# Side-chain replacements in a minibinder against a Rhizobium NUDIX protein

A histidine on a strand of the target stood out in this binding site, because the first and second helices of a 94-residue minibinder both met it. The target was a NUDIX domain-containing protein from Rhizobium. All structures and binding outcomes described here were computed predictions, and none was measured.

Target sequence: MTPISVKAIGLVWHQGRLLAAEVPDGQGRVAGVRPLGGSIEFGELSEVALKREFMEELGVEIEIVGGPQVFENLYTFGGVPGHEVIFVFEVKFPLEQSMTGDHIVFHESDGTRNVARWYHPDELDRDGYPELYPKGLKSALAKLKLADPN

Starting binder sequence: GIRDERNDFVDNLPDFLKKAAEEKGLTPKGFKKLFREIMRQSGPLVFEEVRKVEEAPEEEREAARKEAVKNLRKIYERFRKIAEKMIDKLVAAQ

A model of the two together, with the target as the first chain:
Amino acid sequence: MTPISVKAIGLVWHQGRLLAAEVPDGQGRVAGVRPLGGSIEFGELSEVALKREFMEELGVEIEIVGGPQVFENLYTFGGVPGHEVIFVFEVKFPLEQSMTGDHIVFHESDGTRNVARWYHPDELDRDGYPELYPKGLKSALAKLKLADPN
Amino acid sequence: GIRDERNDFVDNLPDFLKKAAEEKGLTPKGFKKLFREIMRQSGPLVFEEVRKVEEAPEEEREAARKEAVKNLRKIYERFRKIAEKMIDKLVAAQ
Repeated sequence: MTPISVKAIGLVWHQGRLLAAEVPDGQGRVAGVRPLGGSIEFGELSEVALKREFMEELGVEIEIVGGPQVFENLYTFGGVPGHEVIFVFEVKFPLEQSMTGDHIVFHESDGTRNVARWYHPDELDRDGYPELYPKGLKSALAKLKLADPN
Repeated sequence: GIRDERNDFVDNLPDFLKKAAEEKGLTPKGFKKLFREIMRQSGPLVFEEVRKVEEAPEEEREAARKEAVKNLRKIYERFRKIAEKMIDKLVAAQ
């Protein structure tokens, strides 16, 4: 039985688009995407973990401006079931223009390369577009965005 | 543009770290310590170079990009040397 993991992720918006990283499927295709963040480590509060992850991955000191909202994510990766509890925060970069290129290359703490892109909600959870993880997040975006109209 | 240069830096430094760590026999645990510290220290410096170019007036932006590229090269060489020292210390502690 795999343990339940606890994650913090940050919602960053630019011109109506959400920053999300590709979910690797081992086959070179983007099957899904997720906002940036990572595991909350022992002894770490969720906000501390989130700030640490953005600093390690992007070199950016974020401002947390909303949340948390808590989600549960049940998934299967490589035939192994997974279970996550996810703290979702609304965050801002120090400069709105920062990191607004076509894609952002970054590396996770184990050296794994990843790519983040800006996705319009109409490009998520629809035919021909990637799934947004965790499940249920897209439906909640309207509620979360009430405090951040763009 | 400068964002392409940033993406190249973000690939080049980790590629060096992986190769150097493997050559010296650093464990996966040791590599994680190395990687997190190097990226934590270098990341804000790289971000600042990108910011300076993006904030430059349009007519000055290409010159600012060329200057930032020079600074990114200096950052790379600085952290390459720091990483070599950290790898030696981490390996000795294994």

That histidine was H107. Binder helix 1 ran alongside its strand, hydrogen-bonding to the target backbone. Helix 2 stretched from the target's S109 and D110, past acidic E41 and E56, to a largely nonpolar patch formed by V60, P94, L95 and M99. Each variant was made from the best design so far, called the baseline, and compared with it.

## R6->F and E54->A

The variant combining R6->F in helix 1 with E54->A in helix 2 ranked about the same as the baseline. Binder R6 had hydrogen-bonded to the backbone of target V105, whereas phenylalanine, which has no side-chain donor, found no lasting partner. Binder A54 rested against target S98, which the glutamate had only grazed. Elsewhere, binder R51 lost its contact with target L95. Losses and gains may have cancelled, and neither replacement was kept.

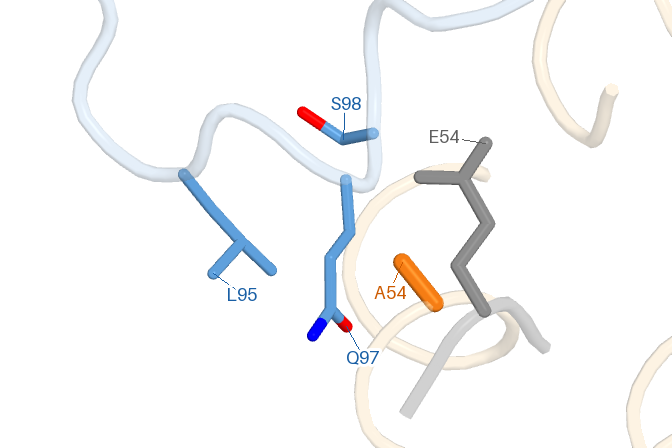
Binder E54->A is shown near target L95, Q97 and S98, with the old side chain gray, the new one orange and target residues blue. These views use one predicted model apiece and draw its polar contacts as dashes; the text goes by what most predictions agree on, which may be fewer bonds.

## F47->Y

Adding a hydroxyl through F47->Y left the modelled interaction essentially unchanged. From helix 2, the phenylalanine had lain against target V60, P94, S98 and M99. Tyrosine kept these contacts except for P94 and added a hydrogen bond to S98. The patch apparently accommodated a polar tip without rewarding it, so F47 stayed.

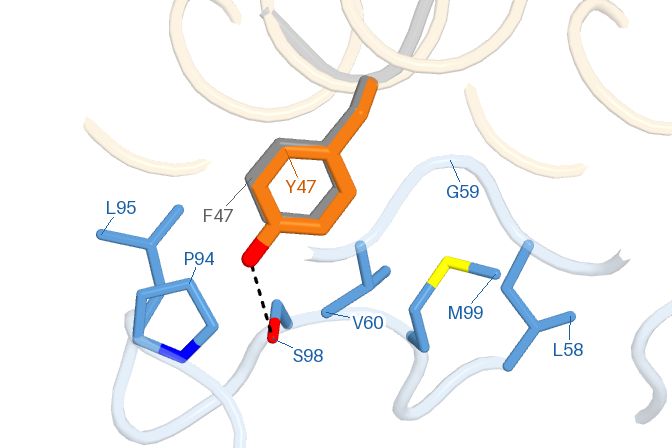
Binder F47->Y is shown among target residues including V60, P94, S98 and M99.

## V46->A

The helix 2 replacement V46->A ranked far worse and was discarded. Neither valine nor alanine made a persistent contact with the target, so the interface contacts did not explain the result. One possibility is that the larger valine supported the binder's own fold, helping to hold neighbouring F47 in place.

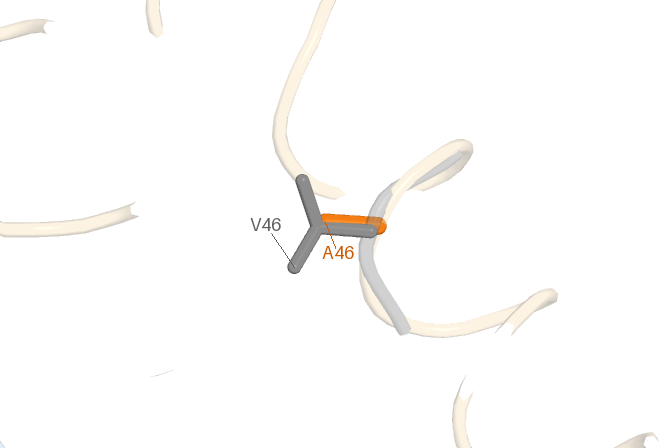
Binder V46->A is shown, with no target residue near enough to be drawn.

## F79->S

With F79->S in helix 3, the modelled interaction got weaker. This position also lacked steady contact with the target before and after the change. Exchanging a large aromatic ring for a small polar group can loosen a helical bundle, so an indirect effect through the fold was plausible. The baseline retained F79.

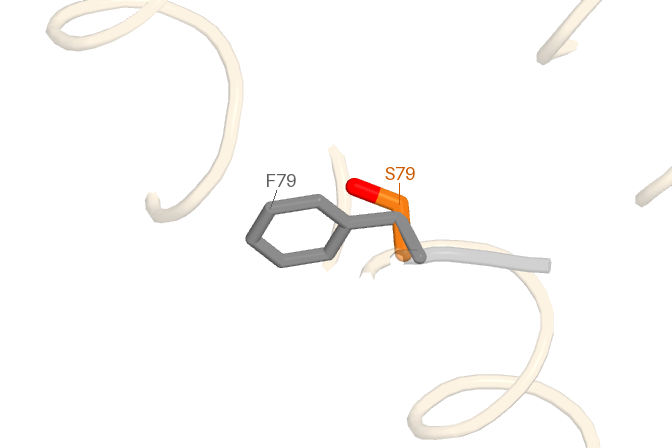
The view of binder F79->S includes no target residue, as none lies close enough.

## R6->M and P44->V

Together, R6->M and P44->V had a strongly negative predicted effect. In the baseline, binder R6 bonded to the backbone of target V105, and P44 in helix 2 sat against target M55. The variant could not be placed reliably on the target, leaving no new contacts to interpret. Methionine cannot make arginine's side-chain hydrogen bonds, and removing a proline may reshape a helix, but the two effects could not be separated. Both replacements were dropped.

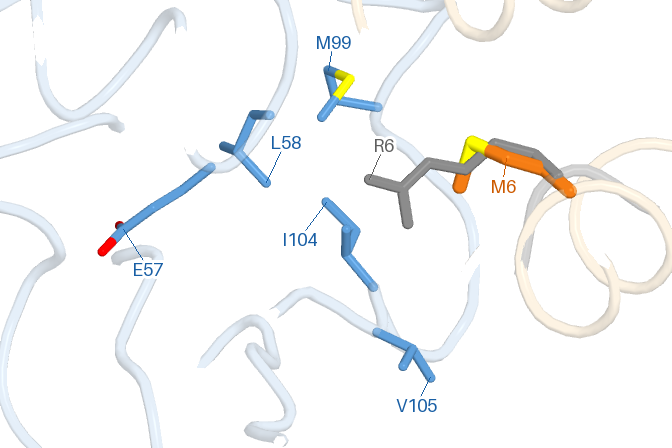
Binder R6->M is shown with target E57, L58, M99, I104 and V105.

## D11->N

The variant carrying D11->N in helix 1 ranked worse. Aspartate had both packed against target R113 and formed a salt bridge with it. Asparagine, similar in size but neutral, made only a hydrogen bond to that arginine, and nearby binder N7 lost its bond to the backbone of target H103. A generally looser fit along this part of helix 1 may have been responsible. D11 remained in the baseline.

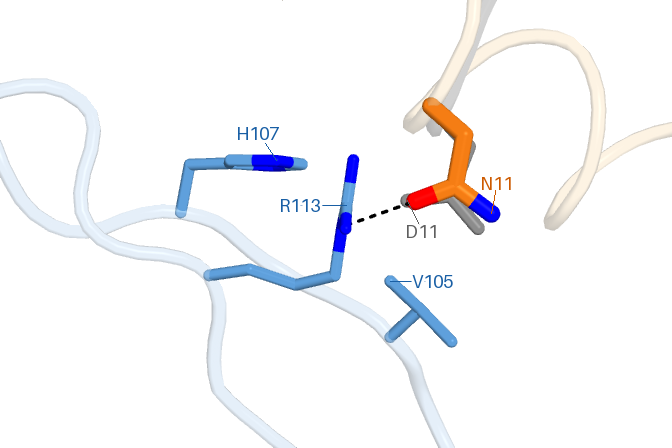
Binder D11->N appears beside target V105, H107 and R113.

## R3->L and E55->L

The modelled interaction got stronger when R3->L in helix 1 was paired with E55->L in helix 2. Binder R3 had hydrogen-bonded to the target loop at Q97 and T100 while lying against T100 and G101. Leucine gave up those bonds and settled against target M99 and G101. At binder position 55, glutamate had scarcely reached target L95, whereas leucine packed against it.

Neighbours adjusted as well. Binder R6 gained contact with target M99, and binder E54 came to lie against target S98 and bond to the M99 backbone. Covering nonpolar loop side chains with leucines probably suited this region better than presenting charged groups, although neither replacement could be credited separately. Both were carried forward into the new baseline.

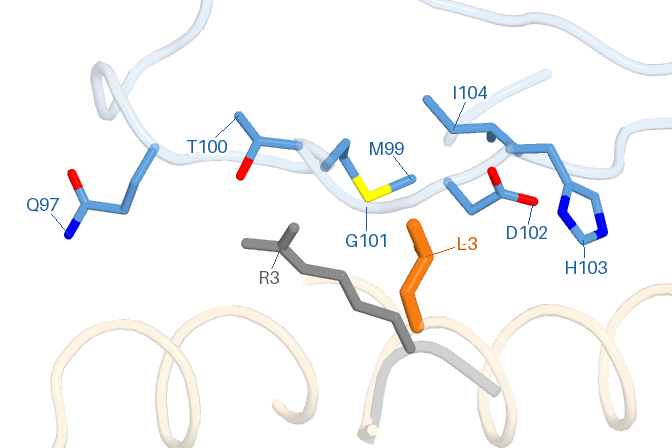
Binder R3->L is shown with target Q97 and the stretch from M99 to I104.

## R6->Y and M39->I

Combining R6->Y with M39->I gave a variant that ranked far worse. Binder R6 had been touching target M99 and bonding to the V105 backbone, while M39 in helix 2 had only brushed target M55 and E56. No dependable arrangement of the complex emerged for the variant. A bulky ring at position 6 or a beta-branched residue in helix 2 might have disturbed the fit, but the cause remained unresolved, and the pair was not kept.

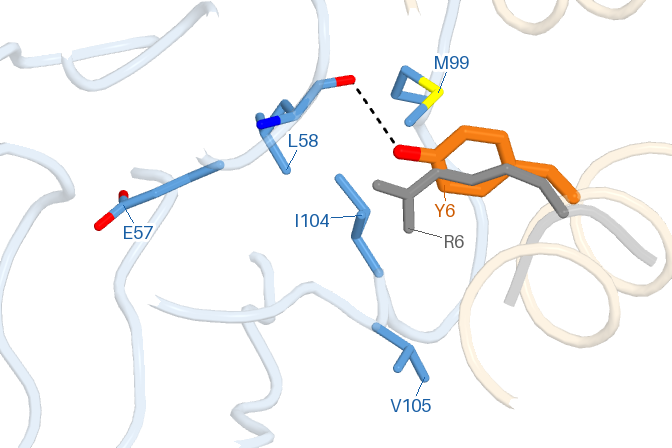
Target E57, L58, M99, I104 and V105 are drawn around binder R6->Y.

## P14->V

The predicted effect of P14->V in helix 1 was positive, and this variant became the baseline. Valine lay against target H107, as proline had, so the differences appeared around it. Binder D11 gained a hydrogen bond to H107, and binder R6 gained one to the backbone of target E57. Meanwhile, binder V10 lost its contacts with target V105 and H107, and binder F35 lost touch with target G111.

Proline restricts the backbone and lacks the amide hydrogen used in helical bonding. Replacing it may have let helix 1 settle differently while keeping a nonpolar side chain against the histidine ring.

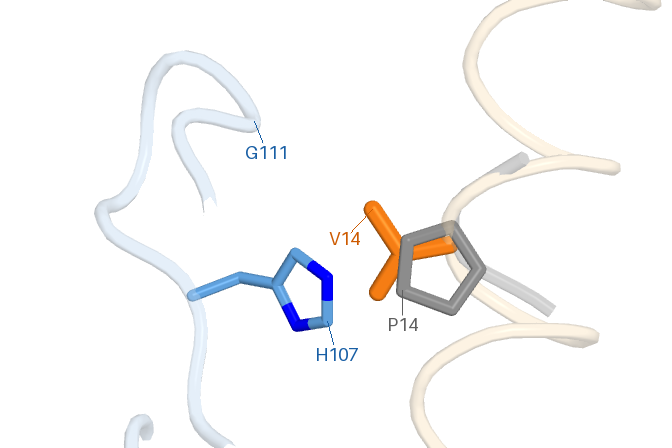
Binder P14->V is shown next to target H107 and G111.

## F47->I and E54->F

Two helix 2 replacements, F47->I and E54->F, made no appreciable difference to the ranking. Isoleucine kept contact with target V60 and M99, lost P94 and S98, and reached G59. Binder F54 still met target S98 but lacked the glutamate's bond to the M99 backbone. Binder L3, which by then also touched target I104, lost that contact. An aromatic ring at position 47 thus seemed dispensable, at least in this pairing. The baseline was unchanged.

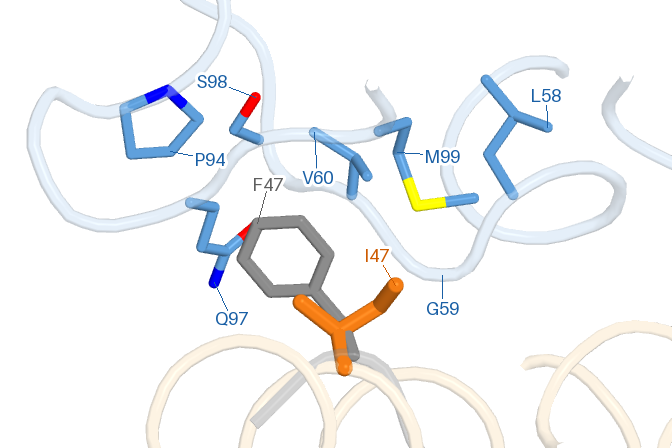
Binder F47->I is shown with target residues including G59, V60, P94, S98 and M99.

## L3->M

The replacement L3->M was neutral in its predicted effect. Methionine touched the same target residues as leucine, namely M99, G101 and I104. Either medium-sized nonpolar side chain seemed able to cover this surface, and L3 was retained.

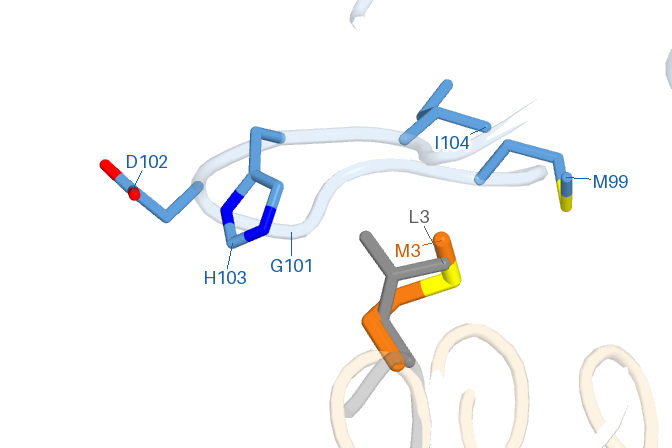
Binder L3->M appears with target M99, G101, D102, H103 and I104.

## K32->R

After K32->R in helix 2, the modelled interaction was about as strong as before. In this baseline, the lysine formed a salt bridge with target E41 and leaned on target S109. Arginine preserved the salt bridge but not the S109 contact. Either positive side chain apparently served as a partner for the glutamate, and K32 stayed.

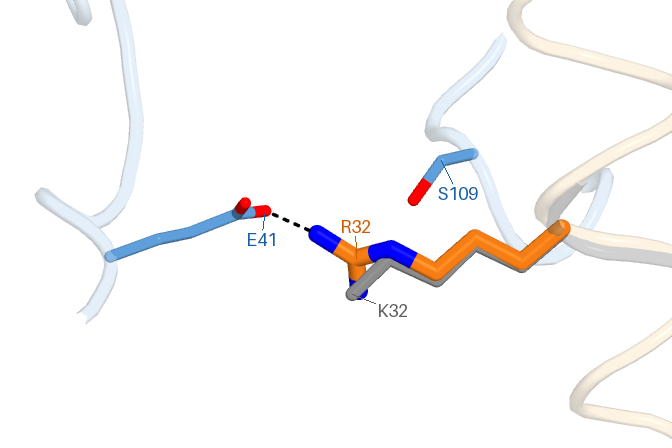
Binder K32->R is shown with target E41 and S109.

## D11->Y

The D11->Y variant ranked level with the baseline and was not adopted. Tyrosine lost the aspartate's salt bridge with target R113 and its hydrogen bond to target H107, but still lay against R113. Farther away, binder R36 stopped packing against target R52.

The salt bridge was therefore not indispensable in the predictions. Aspartate and tyrosine both packed against R113, whereas asparagine, tried on an earlier baseline, had not. Close contact with the arginine may have mattered more than charge alone.

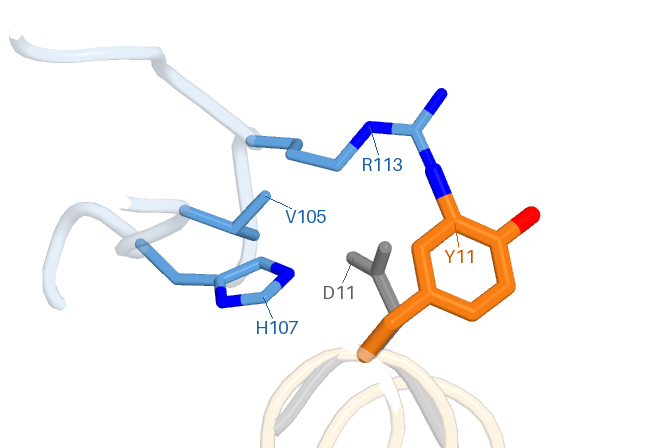
Target V105, H107 and R113 are drawn beside binder D11->Y.

## R6->M and K18->V

The helix 1 pair R6->M and K18->V weakened the modelled interaction. Methionine stayed against target M99 but lost the arginine's bonds to the backbone of target E57 and V105. Binder K18 had touched target G111 and bonded to its backbone, while the shorter valine made no lasting target contact. Releasing both parts of the helix at once could account for the decline, though the share of each replacement was unknown. Neither was carried forward.

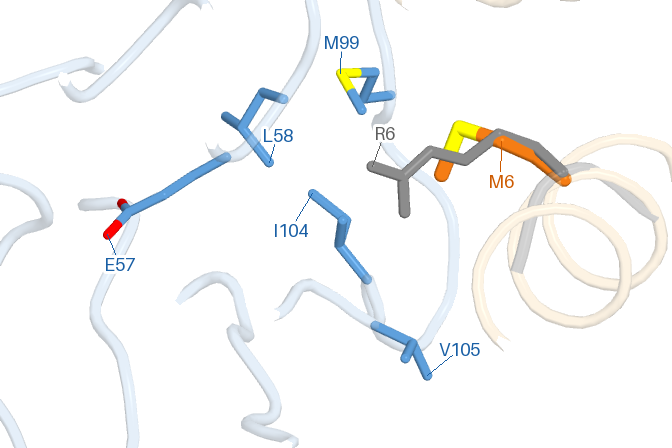
Binder R6->M appears among target E57, L58, M99, I104 and V105.

## K18->L and R51->T

With K18->L and R51->T, the ranking hardly moved. Leucine lost the hydrogen bond to target G111 but, unlike valine, remained in contact with it. In helix 2, threonine touched target L95 as arginine had. This suggested that reaching these surfaces could suffice without a positive charge at either position. The baseline kept K18 and R51.

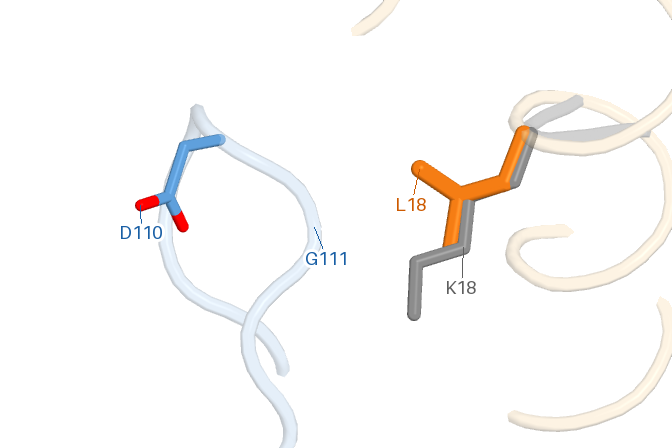
Binder K18->L is shown near target D110 and G111.

## G43->Q and E54->Y

No clear predicted effect followed from G43->Q and E54->Y in helix 2. Glycine had only skimmed target G59, whereas glutamine reached the backbone of target E57 with a hydrogen bond. Tyrosine lay against target Q97 and S98 but gave up the bond to the M99 backbone. Binder F47 gained contact with target G59, and binder L3 lost target I104. These exchanges may have balanced, and neither replacement was kept.

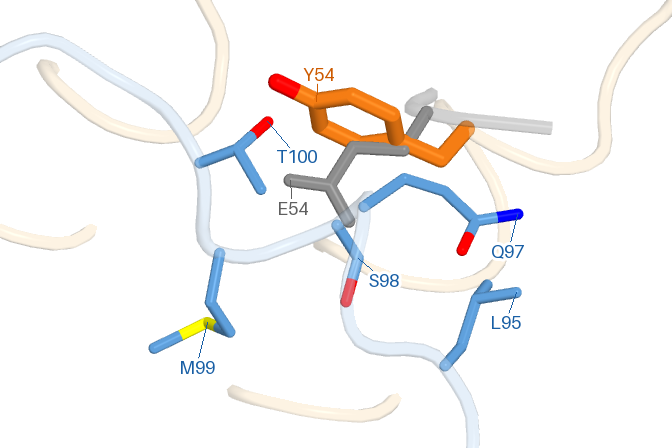
Binder E54->Y is shown with target L95, Q97, S98, M99 and T100.

## The final design

The best design overall carried R3->L, P14->V and E55->L. It ranked far better than the starting binder, and its interface was predicted with confidence.

Final binder sequence: GILDERNDFVDNLVDFLKKAAEEKGLTPKGFKKLFREIMRQSGPLVFEEVRKVELAPEEEREAARKEAVKNLRKIYERFRKIAEKMIDKLVAAQ

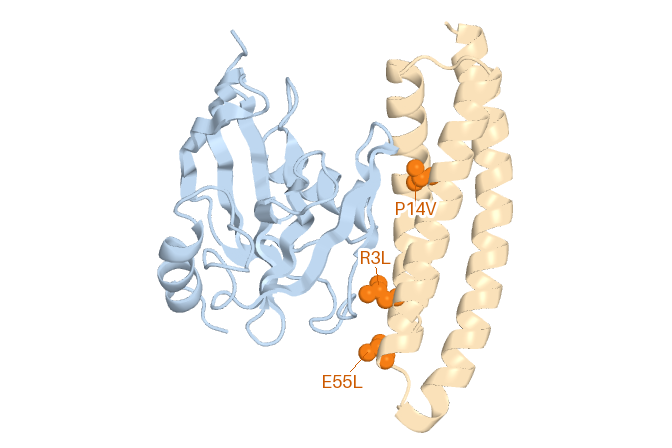
The whole final complex is shown with the target pale blue, the binder pale orange and the side chains that differ from the start as orange spheres.

## What this target wanted from a binder

The predictions favored nonpolar side chains around the target's L95 and M99: leucine or methionine at binder position 3, leucine at 55, and a substantial hydrophobic group at 47, which also covered target V60. Against target H107, they preferred valine to proline at binder position 14.

Polar contacts complemented this packing. Binder R6 and N7 bonded to the target backbone, and positive side chains at 32 and 36 faced target E41, with R36 also reaching E56. Position 11 appeared to need a side chain that packed against target R113, and position 18 one long enough to reach G111. Binder F31 and F35 covered the target from H107 to G111, although they, like N7 and R36, were never varied. Position 54 accepted quite different side chains in paired replacements.

The predictions disfavored asparagine at binder position 11, alanine at 46 and serine at 79, the last two despite having no steady contact with the target. Replacing binder R6 also called for caution: it was tolerated alongside E54->A, but ranked worse with K18->V and far worse with P44->V or M39->I. Overall, the predictions favored adding nonpolar contact at the target loop while preserving the backbone hydrogen bonds from R6 and N7 and the side chains likely to support the binder's fold.